How can an antibody grip a surface that mixes greasy side chains with charges of both signs? This site, on a VapC family toxin of a type II toxin-antitoxin system from Acidocella sp., sets tryptophan, isoleucine and alanine among arginines and carboxylates, largely on helices. A binder must cover the nonpolar parts while leaving the charged ones either paired or wet.

Target: MVLLDTPSLLWWINRDNKLSPRALGAIEAERPGGEIIVSTLSAYQIARWVHEGRLELSMSPADWFARLQAAPEITLAPIDAPLALQAAPLPLAHAAARLLIAQARRLNCPLITQNPALAGAGLAKIIW

Starting antibody Fv: VH: QVQLQQSRAELARPGASVKMSCKASGYTFKKQLIQWVKQRPGQALEWIGYIIIQPGVPKNNQKFKDKATLTADKSSSTAYMQLSSLTSDDSAVYYCARRERRTSYWGQGTTLTVSS VL: DIVLTQSPAILSVTPGDSVSLSCRASQSYGSSIHWYQQRSHESPRLLITYTTKLQSGIPSRFSGNGSGTDFTLNINSVETEDFGMYFCQQTLIFETTFGGGTKLEIK

Structure prediction before any mutation:
């Protein structure tokens, strides 16, 4: 089981070489079991980045995410009130980072991220 | 248990259009990705594209963008493919398929014959 | 675009022979290579998923291996029902591609 942050998800889907070989290997190892976890936070972030003009997709964010959800390898992890409460006290600057770390901890799985603030924090297992 | 039932063989004239179907049964059809594949006699499998039954979002292989139109009916759990401006090169068996985590399900195929 | 090249195009063998069928990808991107058998006038039948995972009901004489860009389907002691076409497939999340096929024929 692995949890992807939003940049890692986008790089994986687009076959972008910014995704490290170690991260790619960890993600691909989970395909047979269907345990590539994507947070519903990523739906918000993708839609927001497209709205801001910082991300271009070949389709609407809604259609893009519908395709992702249809894949048998992908499992969505929702954000609920207990998770939000667990995330709030985490010593990280950004709400998105707090929620994602809390989600990795609840799932007891590694987080795939290049973000140095998360890699250095020691709050969850990081793969990069 | 997933089953994909495809419509019967079609005979058509050049320049016509045909619409074939792929009905899914044995599970909830929502959030399902149905792929379409072409195979001419003695030749390789060619991926045409897919459709997600709900909300009815298609993607075509660029090669087939002007040839194949993919649609779906959520209420009947049925995917459709319409082929337009038929030529003899469109004579083939057409399969629908669904990939799962550890397996895939294939329809029995629909044979299209385009003859003058 | 990933192109899958299968070789040989035709492989003539006697029942009881052991054979290997090659599938080469134009780019290395994971190990999501799947193998299908297709007998005359039938739908493709899935044999192997994710390079090595044998499907339920498939005889153990079939096996798969490979990494990077080079993938192989092995058939130990070919039986008469094994003659037909063999295709490799690579699946990505939003797209898929097939190899050109290898015909396994008697003699």
């Amino acid at each position: 089981m692995v949890l992807l942050d939003t940049p890692s998800l986008l790089w994986w889907i687009n076959r972008d070489n910014k995704l490290s070989p170690r991260a790619l290997g960890a993600i691909e190892a989970e395909r047979p079991g269907g345990e590539i976890i994507v947070s519903t936070l990523s739906a918000y972030q993708i839609a927001r980045w497209v709205h801001e003009g910082r991300l271009e997709l070949s389709m609407s964010p809604a259609d893009w995410f519908a395709r992702l959800q249809a894949a048998p390898e992908i499992t969505l992890a929702p954000i609920d009130a207990p998770l939000a409460l667990q995330a709030a006290p985490l010593p990280l600057a950004h709400a998105a980072a707090r929620l994602l770390i809390a989600q990795a901890r609840r799932l007891n799985c590694p987080l795939i991220t290049q973000n140095p603030a998360l890699a250095g924090a020691g709050l969850a297992k990081i793969i990069w | 248990q997933v089953q994909l039932q495809q419509s019967r063989a079609e005979l058509a004239r050049p320049g016509a259009s045909v619409k074939m179907s792929c009905k899914a049964s044995g599970y909830t059809f929502k959030k399902q990705l149905i792929q379409w594949v072409k195979q001419r006699p003695g030749q390789a499998l060619e991926w045409i594209g897919y459709i997600i039954i709900q909300p009815g979002v298609p993607k075509n292989n660029q090669k087939f963008k002007d040839k194949a139109t993919l649609t779906a009916d959520k209420s009947s759990s049925t995917a459709y493919m319409q082929l337009s401006s038929l030529t003899s090169d469109d004579s083939a068996v057409y399969y629908c398929a669904r990939r799962e985590r550890r397996t895939s399900y294939w329809g029995q195929g629909t044979t299209l014959t385009v003859s003058s | 675009d990933i192109v899958l090249t299968q070789s040989p195009a035709i492989l003539s063998v006697t029942p009881g022979d052991s054979v290997s069928l090659s599938c080469r990808a134009s780019q290395s991107y994971g190990s999501s290579i799947h193998w299908y058998q297709q007998r005359s006038h039938e739908s493709p039948r899935l044999l192997i998923t994710y390079t090595t995972k044998l499907q339920s009901g498939i005889p153990s004489r079939f096996s798969g291996n490979g990494s990077g860009t080079d993938f192989t389907l092995n058939i130990n002691s070919v039986e008469t029902e094994d003659f037909g076409m063999y295709f490799c497939q690579q699946t990505l999340i939003f797209e898929t591609t097939f190899g050109g096929g290898t015909k396994l024929e008697i003699k």

Structures and outcomes alike come from computation, not experiment. Binder residues carry VH or VL and are numbered sequentially along each chain; all other residues belong to the target. Each design is compared with the template, the best design so far.

What follows from VH R101K/VL Y29F? VH Arg101 lies against Gly33, Gly34 and Pro72, while VL Tyr29 touches Trp12, Arg15 and Leu24. They hydrogen-bond to the backbones of Pro72 and Trp12, respectively.

Prediction: Modelled binding is essentially unchanged, and the template stays. The lysine keeps Gly34 and Pro72, the phenylalanine only Arg15. Both hydrogen bonds vanish, so neither seems essential.

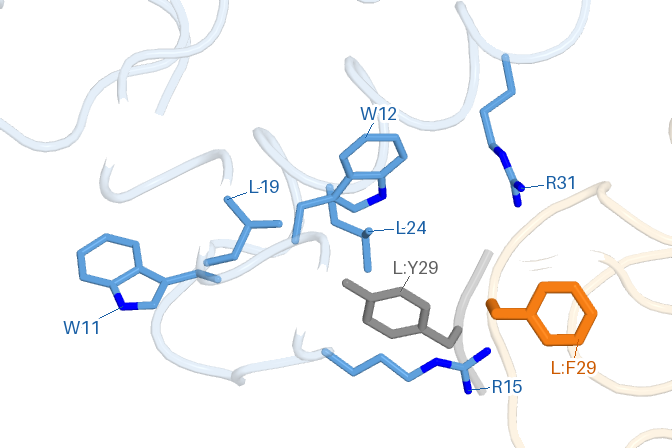
VL Y29F near Trp12, Arg15 and Leu24, with the old side chain gray, the new one orange and target residues blue. Only one of the repeated predictions is pictured each time, with dashes for its possible hydrogen bonds; the discussion ignores those that don't recur across predictions.

How does VL Q27D/Y50I fare? VL Gln27 grazes Arg15; VL Tyr50, in CDR-L2, rests on Arg31 and Pro32 and hydrogen-bonds to Glu73.

Prediction: It underperforms badly in silico and is dropped. No reliable complex emerges. Losing the broad ring may matter, but the aspartate could also be responsible.

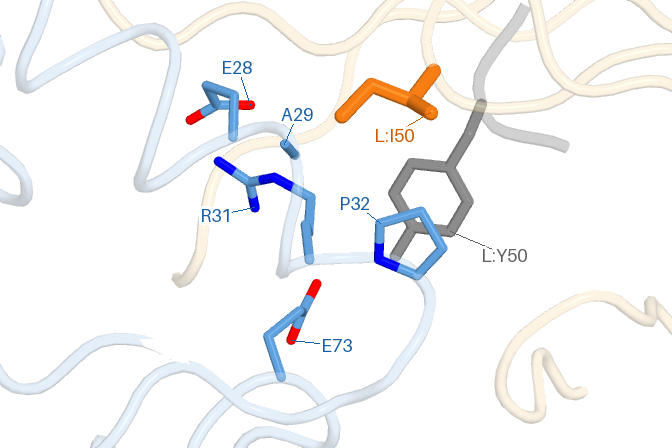
VL Y50I near Arg31, Pro32 and Glu73.

What about VH V57T/VL K53Y? VH Val57, in CDR-H2, touches Asp63, and VL Lys53 has no lasting contact.

Prediction: The modelled interaction gets stronger, and this becomes the template. The threonine hydrogen-bonds to Asp63, offering the carboxylate a hydroxyl at little change in size, while the tyrosine packs against Pro32. VH Arg102 also bonds to the Pro32 backbone, and VH Lys59 loses its like-charge contact with Arg67. Either substitution could account for the gain.

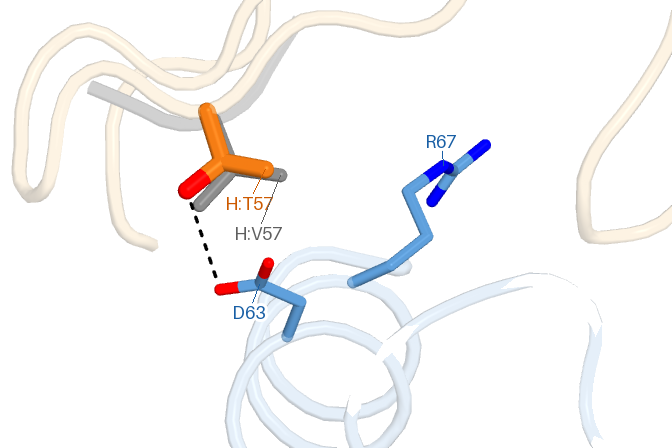
VH V57T near Asp63 and Arg67.

Next, what does VH K30F/VL S32G do? VH Lys30 makes no steady contact, whereas VL Ser32 hydrogen-bonds to Arg31.

Prediction: Predicted affinity is lower, so the template stands. The phenylalanine finds no partner, the glycine only brushes Glu28 and Arg31, and contacts with Ala66 and Arg67 slip elsewhere. An unused aromatic ring or a looser CDR-L1 might be the cost.

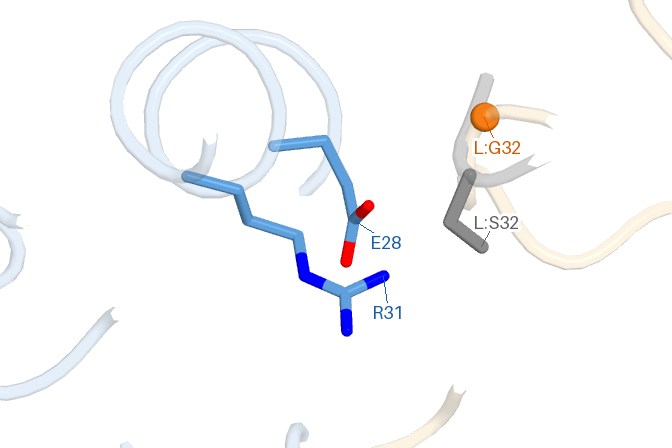
VL S32G near Glu28 and Arg31.

Consider VH Y50R/VL Y29N: what happens? VH Tyr50 leans on Arg67, and VL Tyr29 covers Trp12, Arg15 and Leu24.

Prediction: This design is expected to be a much weaker binder and is discarded, with no dependable pose to inspect. Plausibly, the new arginine repels Arg67, and asparagine is too small and polar to replace a ring.

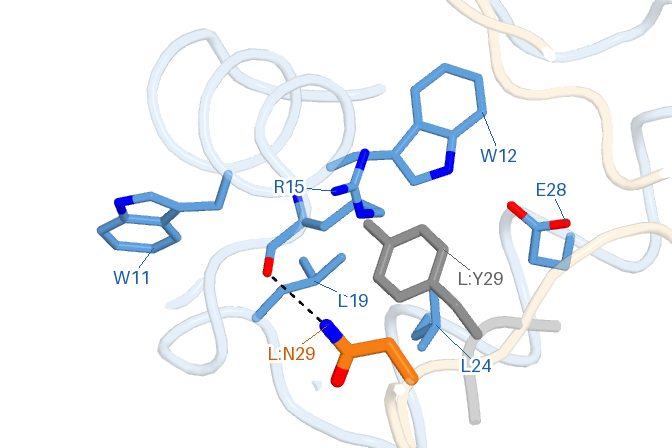
VL Y29N near Trp12, Arg15 and Leu24.

How does VH I52F/VL S32N compare? VH Ile52 sits against Ala66, Arg67 and Ala70; VL Ser32 has its bond to Arg31.

Prediction: Predicted binding is sharply reduced, and neither substitution is kept. The phenylalanine touches the same residues, and the asparagine meets Arg31 without bonding. VH Leu33 and VL Ile93 lose contacts with Arg67, hinting that added bulk disturbs the fit.

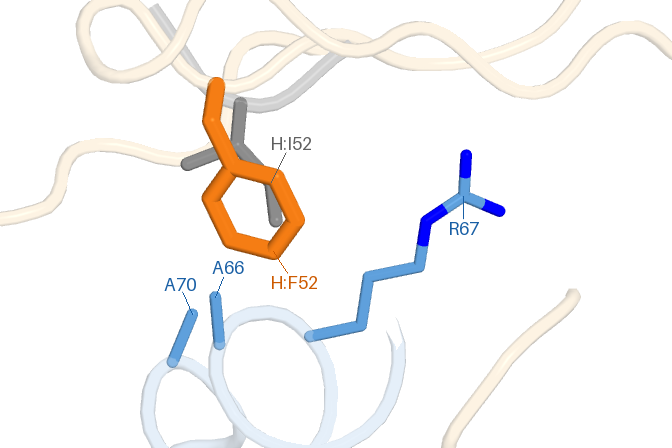
VH I52F near Ala66, Arg67 and Ala70.

What comes of VH I52Q/R101Y? VH Ile52 covers the same helical patch, and VH Arg101 touches Gly34 and Pro72, bonding to the latter's backbone.

Prediction: The modelled interaction gets far weaker, leaving the template in place. No convincing pose is found. A polar amide may suit the alanines poorly, although the tyrosine's effect cannot be separated.

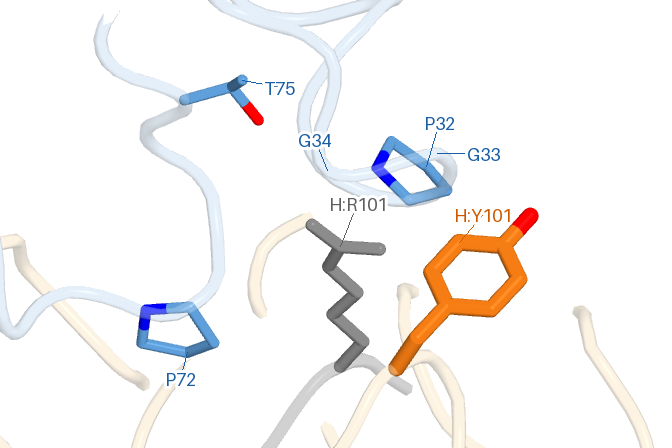
VH R101Y near Gly33, Gly34 and Pro72.

What is the effect of VL T91E/F94L, in CDR-L3? VL Thr91 bonds to Arg31 through its own backbone, and VL Phe94 nestles among Ile13, Trp64, Arg67 and Leu68.

Prediction: Computed affinity holds about level, and the template is retained. The glutamate preserves the bond, which needs no particular side chain. The leucine keeps Arg67 but shifts toward Ala70 and Ala71, while VL Leu92 reaches Trp12 and Ile13, perhaps compensating.

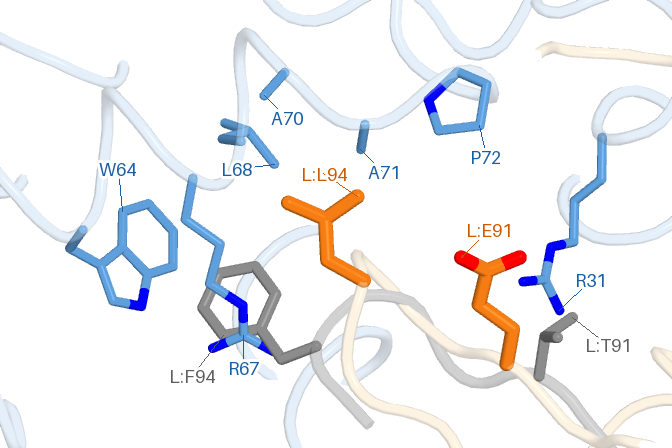
VL T91E/F94L near Arg31, Trp64, Arg67 and Ala71.

Where does VH K31P/R101K lead? VH Lys31, in CDR-H1, skims Ala70; VH Arg101 still engages Gly34 and Pro72.

Prediction: The design outperforms the template in silico and replaces it. The proline packs against Gln69 and Ala70, VH Lys101 touches Gly33, and VH Lys30 gains a bond to the Ala71 backbone. Since VH R101K appeared earlier in a neutral pair, the proline is the likelier contributor, possibly by shaping its loop.

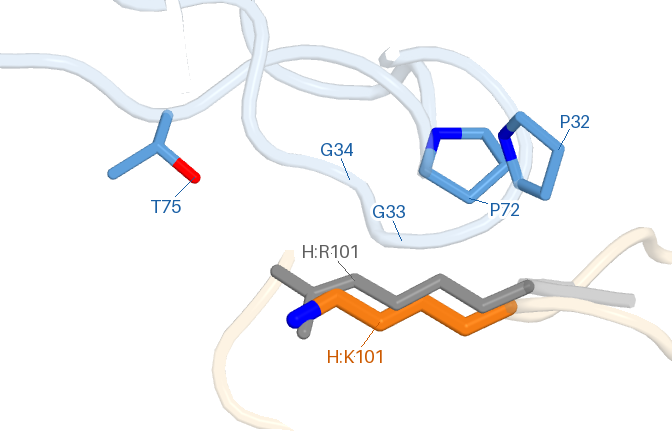
VH R101K near Gly33, Gly34 and Pro72.

And VH E100L/VL F94L? VH Glu100 hardly reaches Pro72, while VL Phe94 now contacts Ile13, Met59, Trp64 and Arg67.

Prediction: Predicted binding is reduced; the template stays. VH Leu100 adds no real contact, and VL Leu94 touches just Arg67 and Ala71. Leaving the hydrophobic cluster may be costly, but the earlier pair tolerated VL F94L, so the cause could lie in its partner substitution or the changed context.

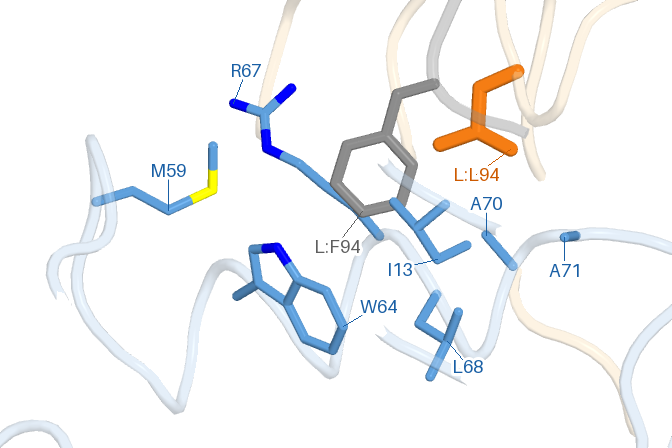
VL F94L near Ile13, Met59, Trp64 and Arg67.

What does VL Y50N/Y53D bring? Both tyrosines lie against Pro32, and VL Tyr50 also touches Arg31 and bonds to Glu73.

Prediction: A weaker binder is expected, and the pair is set aside. The asparagine retains only Pro32, the aspartate scarcely reaches it, and VL Thr91 loses its bond to Arg31. Small polar groups probably cover proline less well than aromatic faces do.

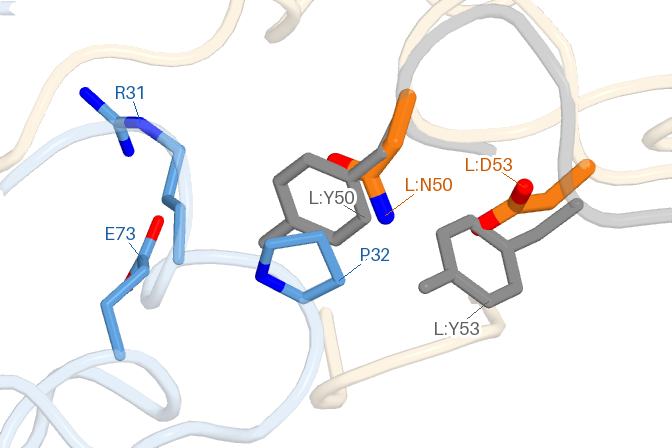
VL Y50N/Y53D near Arg31, Pro32 and Glu73.

How does VH P31Y/R102L turn out? VH Pro31 meets Gln69 and Ala70; VH Arg102 touches Pro32 and bonds to its backbone.

Prediction: It underperforms in silico and is not adopted. The tyrosine adds Ala66, and the leucine keeps Pro32 without the bond. Meanwhile VH Lys30 loses its bonds to the backbones of Gln69, Ala71 and Ile74, consistent with proline having positioned its neighbor.

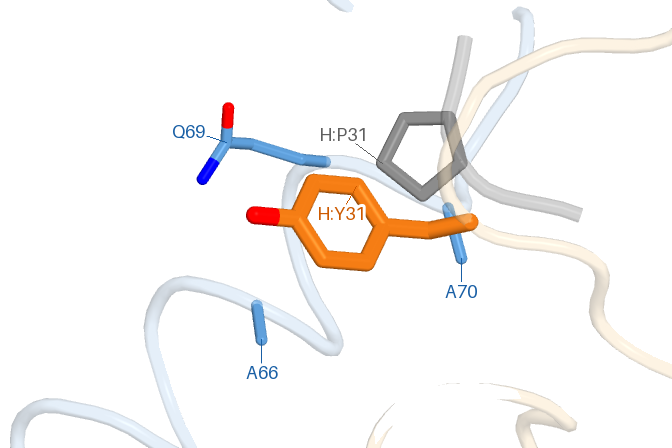
VH P31Y near Ala66, Gln69 and Ala70.

What results from VH R99E/VL S32A? VH Arg99, in CDR-H3, touches Pro72 and forms a salt bridge with Glu73, with Arg31 and Arg67 close by. VL Ser32 now only grazes Arg31.

Prediction: Predicted affinity is higher, making this the new template. Both new side chains make only marginal contact. The salt bridge goes, as do the hydrogen bonds from VH Arg102 to Pro32 and VL Tyr50 to Glu73. Relief of repulsion from the target arginines may outweigh these losses, though the alanine could contribute.

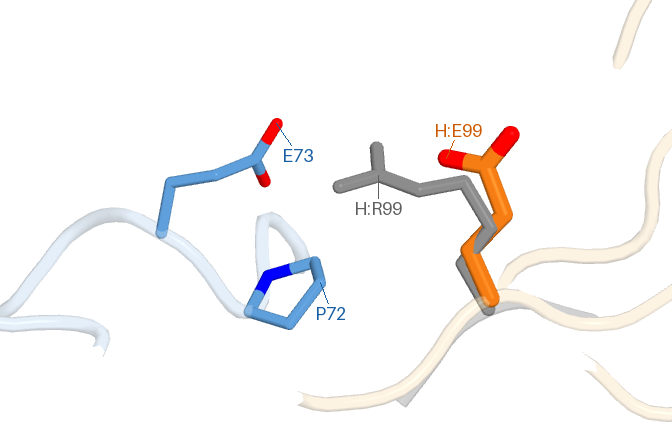
VH R99E near Pro72 and Glu73.

What should we expect of VH T103A/VL S31R? VH Thr103 has no steady partner, and VL Ser31 just brushes Glu28.

Prediction: Predicted binding is effectively unchanged, and the template remains. The alanine makes no contact, and the arginine forms no salt bridge with Glu28. Both positions seem peripheral.

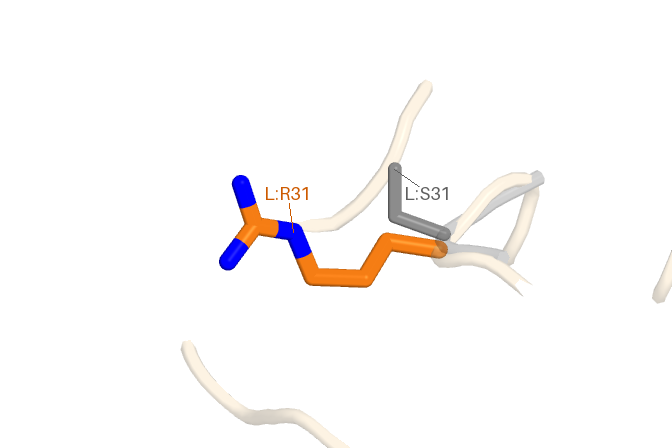
VL S31R, with no target residue close enough to be drawn.

How does VL S31R/L54R perform? VL Ser31 sits at the fringe of Glu28, and VL Leu54 has no persistent contact.

Prediction: The modelled interaction is about as strong as before, so the template stays. Neither arginine finds a firm partner, and their charges probably remain in water.

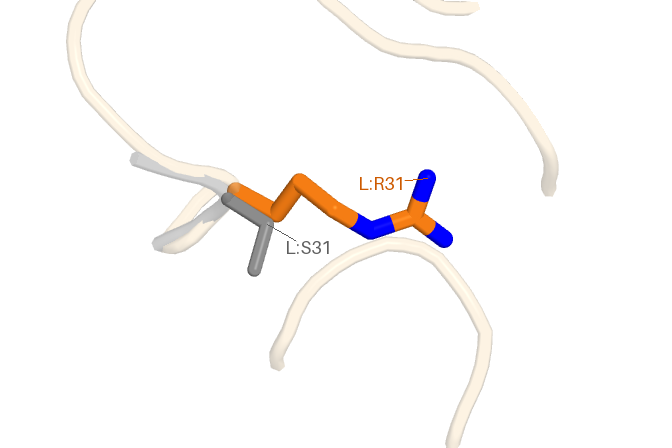
VL S31R, again with no target residue near enough to show.

The best design carries VH K31P/V57T/R99E/R101K and VL S32A/K53Y. It far outperforms the starting antibody in silico, with a confidently modelled interface.

Final design: VH: QVQLQQSRAELARPGASVKMSCKASGYTFKPQLIQWVKQRPGQALEWIGYIIIQPGTPKNNQKFKDKATLTADKSSSTAYMQLSSLTSDDSAVYYCAREEKRTSYWGQGTTLTVSS VL: DIVLTQSPAILSVTPGDSVSLSCRASQSYGSAIHWYQQRSHESPRLLITYTTYLQSGIPSRFSGNGSGTDFTLNINSVETEDFGMYFCQQTLIFETTFGGGTKLEIK

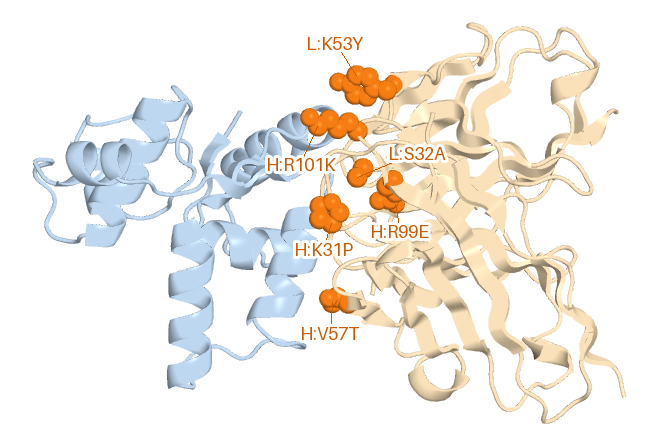
The final complex, with the target pale blue, the binder pale orange and side chains that differ from the start as orange spheres.

What does this target want? All substitutions came in pairs, so individual preferences are inferences. The predictions favor aromatic cover from VL Tyr29 over Trp12 and Arg15, from VL Tyr50 and VL Tyr53 over Pro32, and from VH Tyr50 over Arg67. VL Ile93 and VL Phe94 supply hydrophobic packing around Ile13 and Trp64, while the aliphatic VH Leu33 and VH Ile52 suit the surface around Ala70.

Polar groups are favored where they have partners: VH Thr57 beside Asp63, VL Glu95 paired with Arg15, and VH Lys30, next to VH Pro31, bonding to the backbone around Ala71. The predictions argue against positive charge near Arg31 and Arg67, bulky or polar replacements for VH Ile52, and small polar residues in place of the contacting tyrosines. Extra charge at the periphery brings no computed benefit.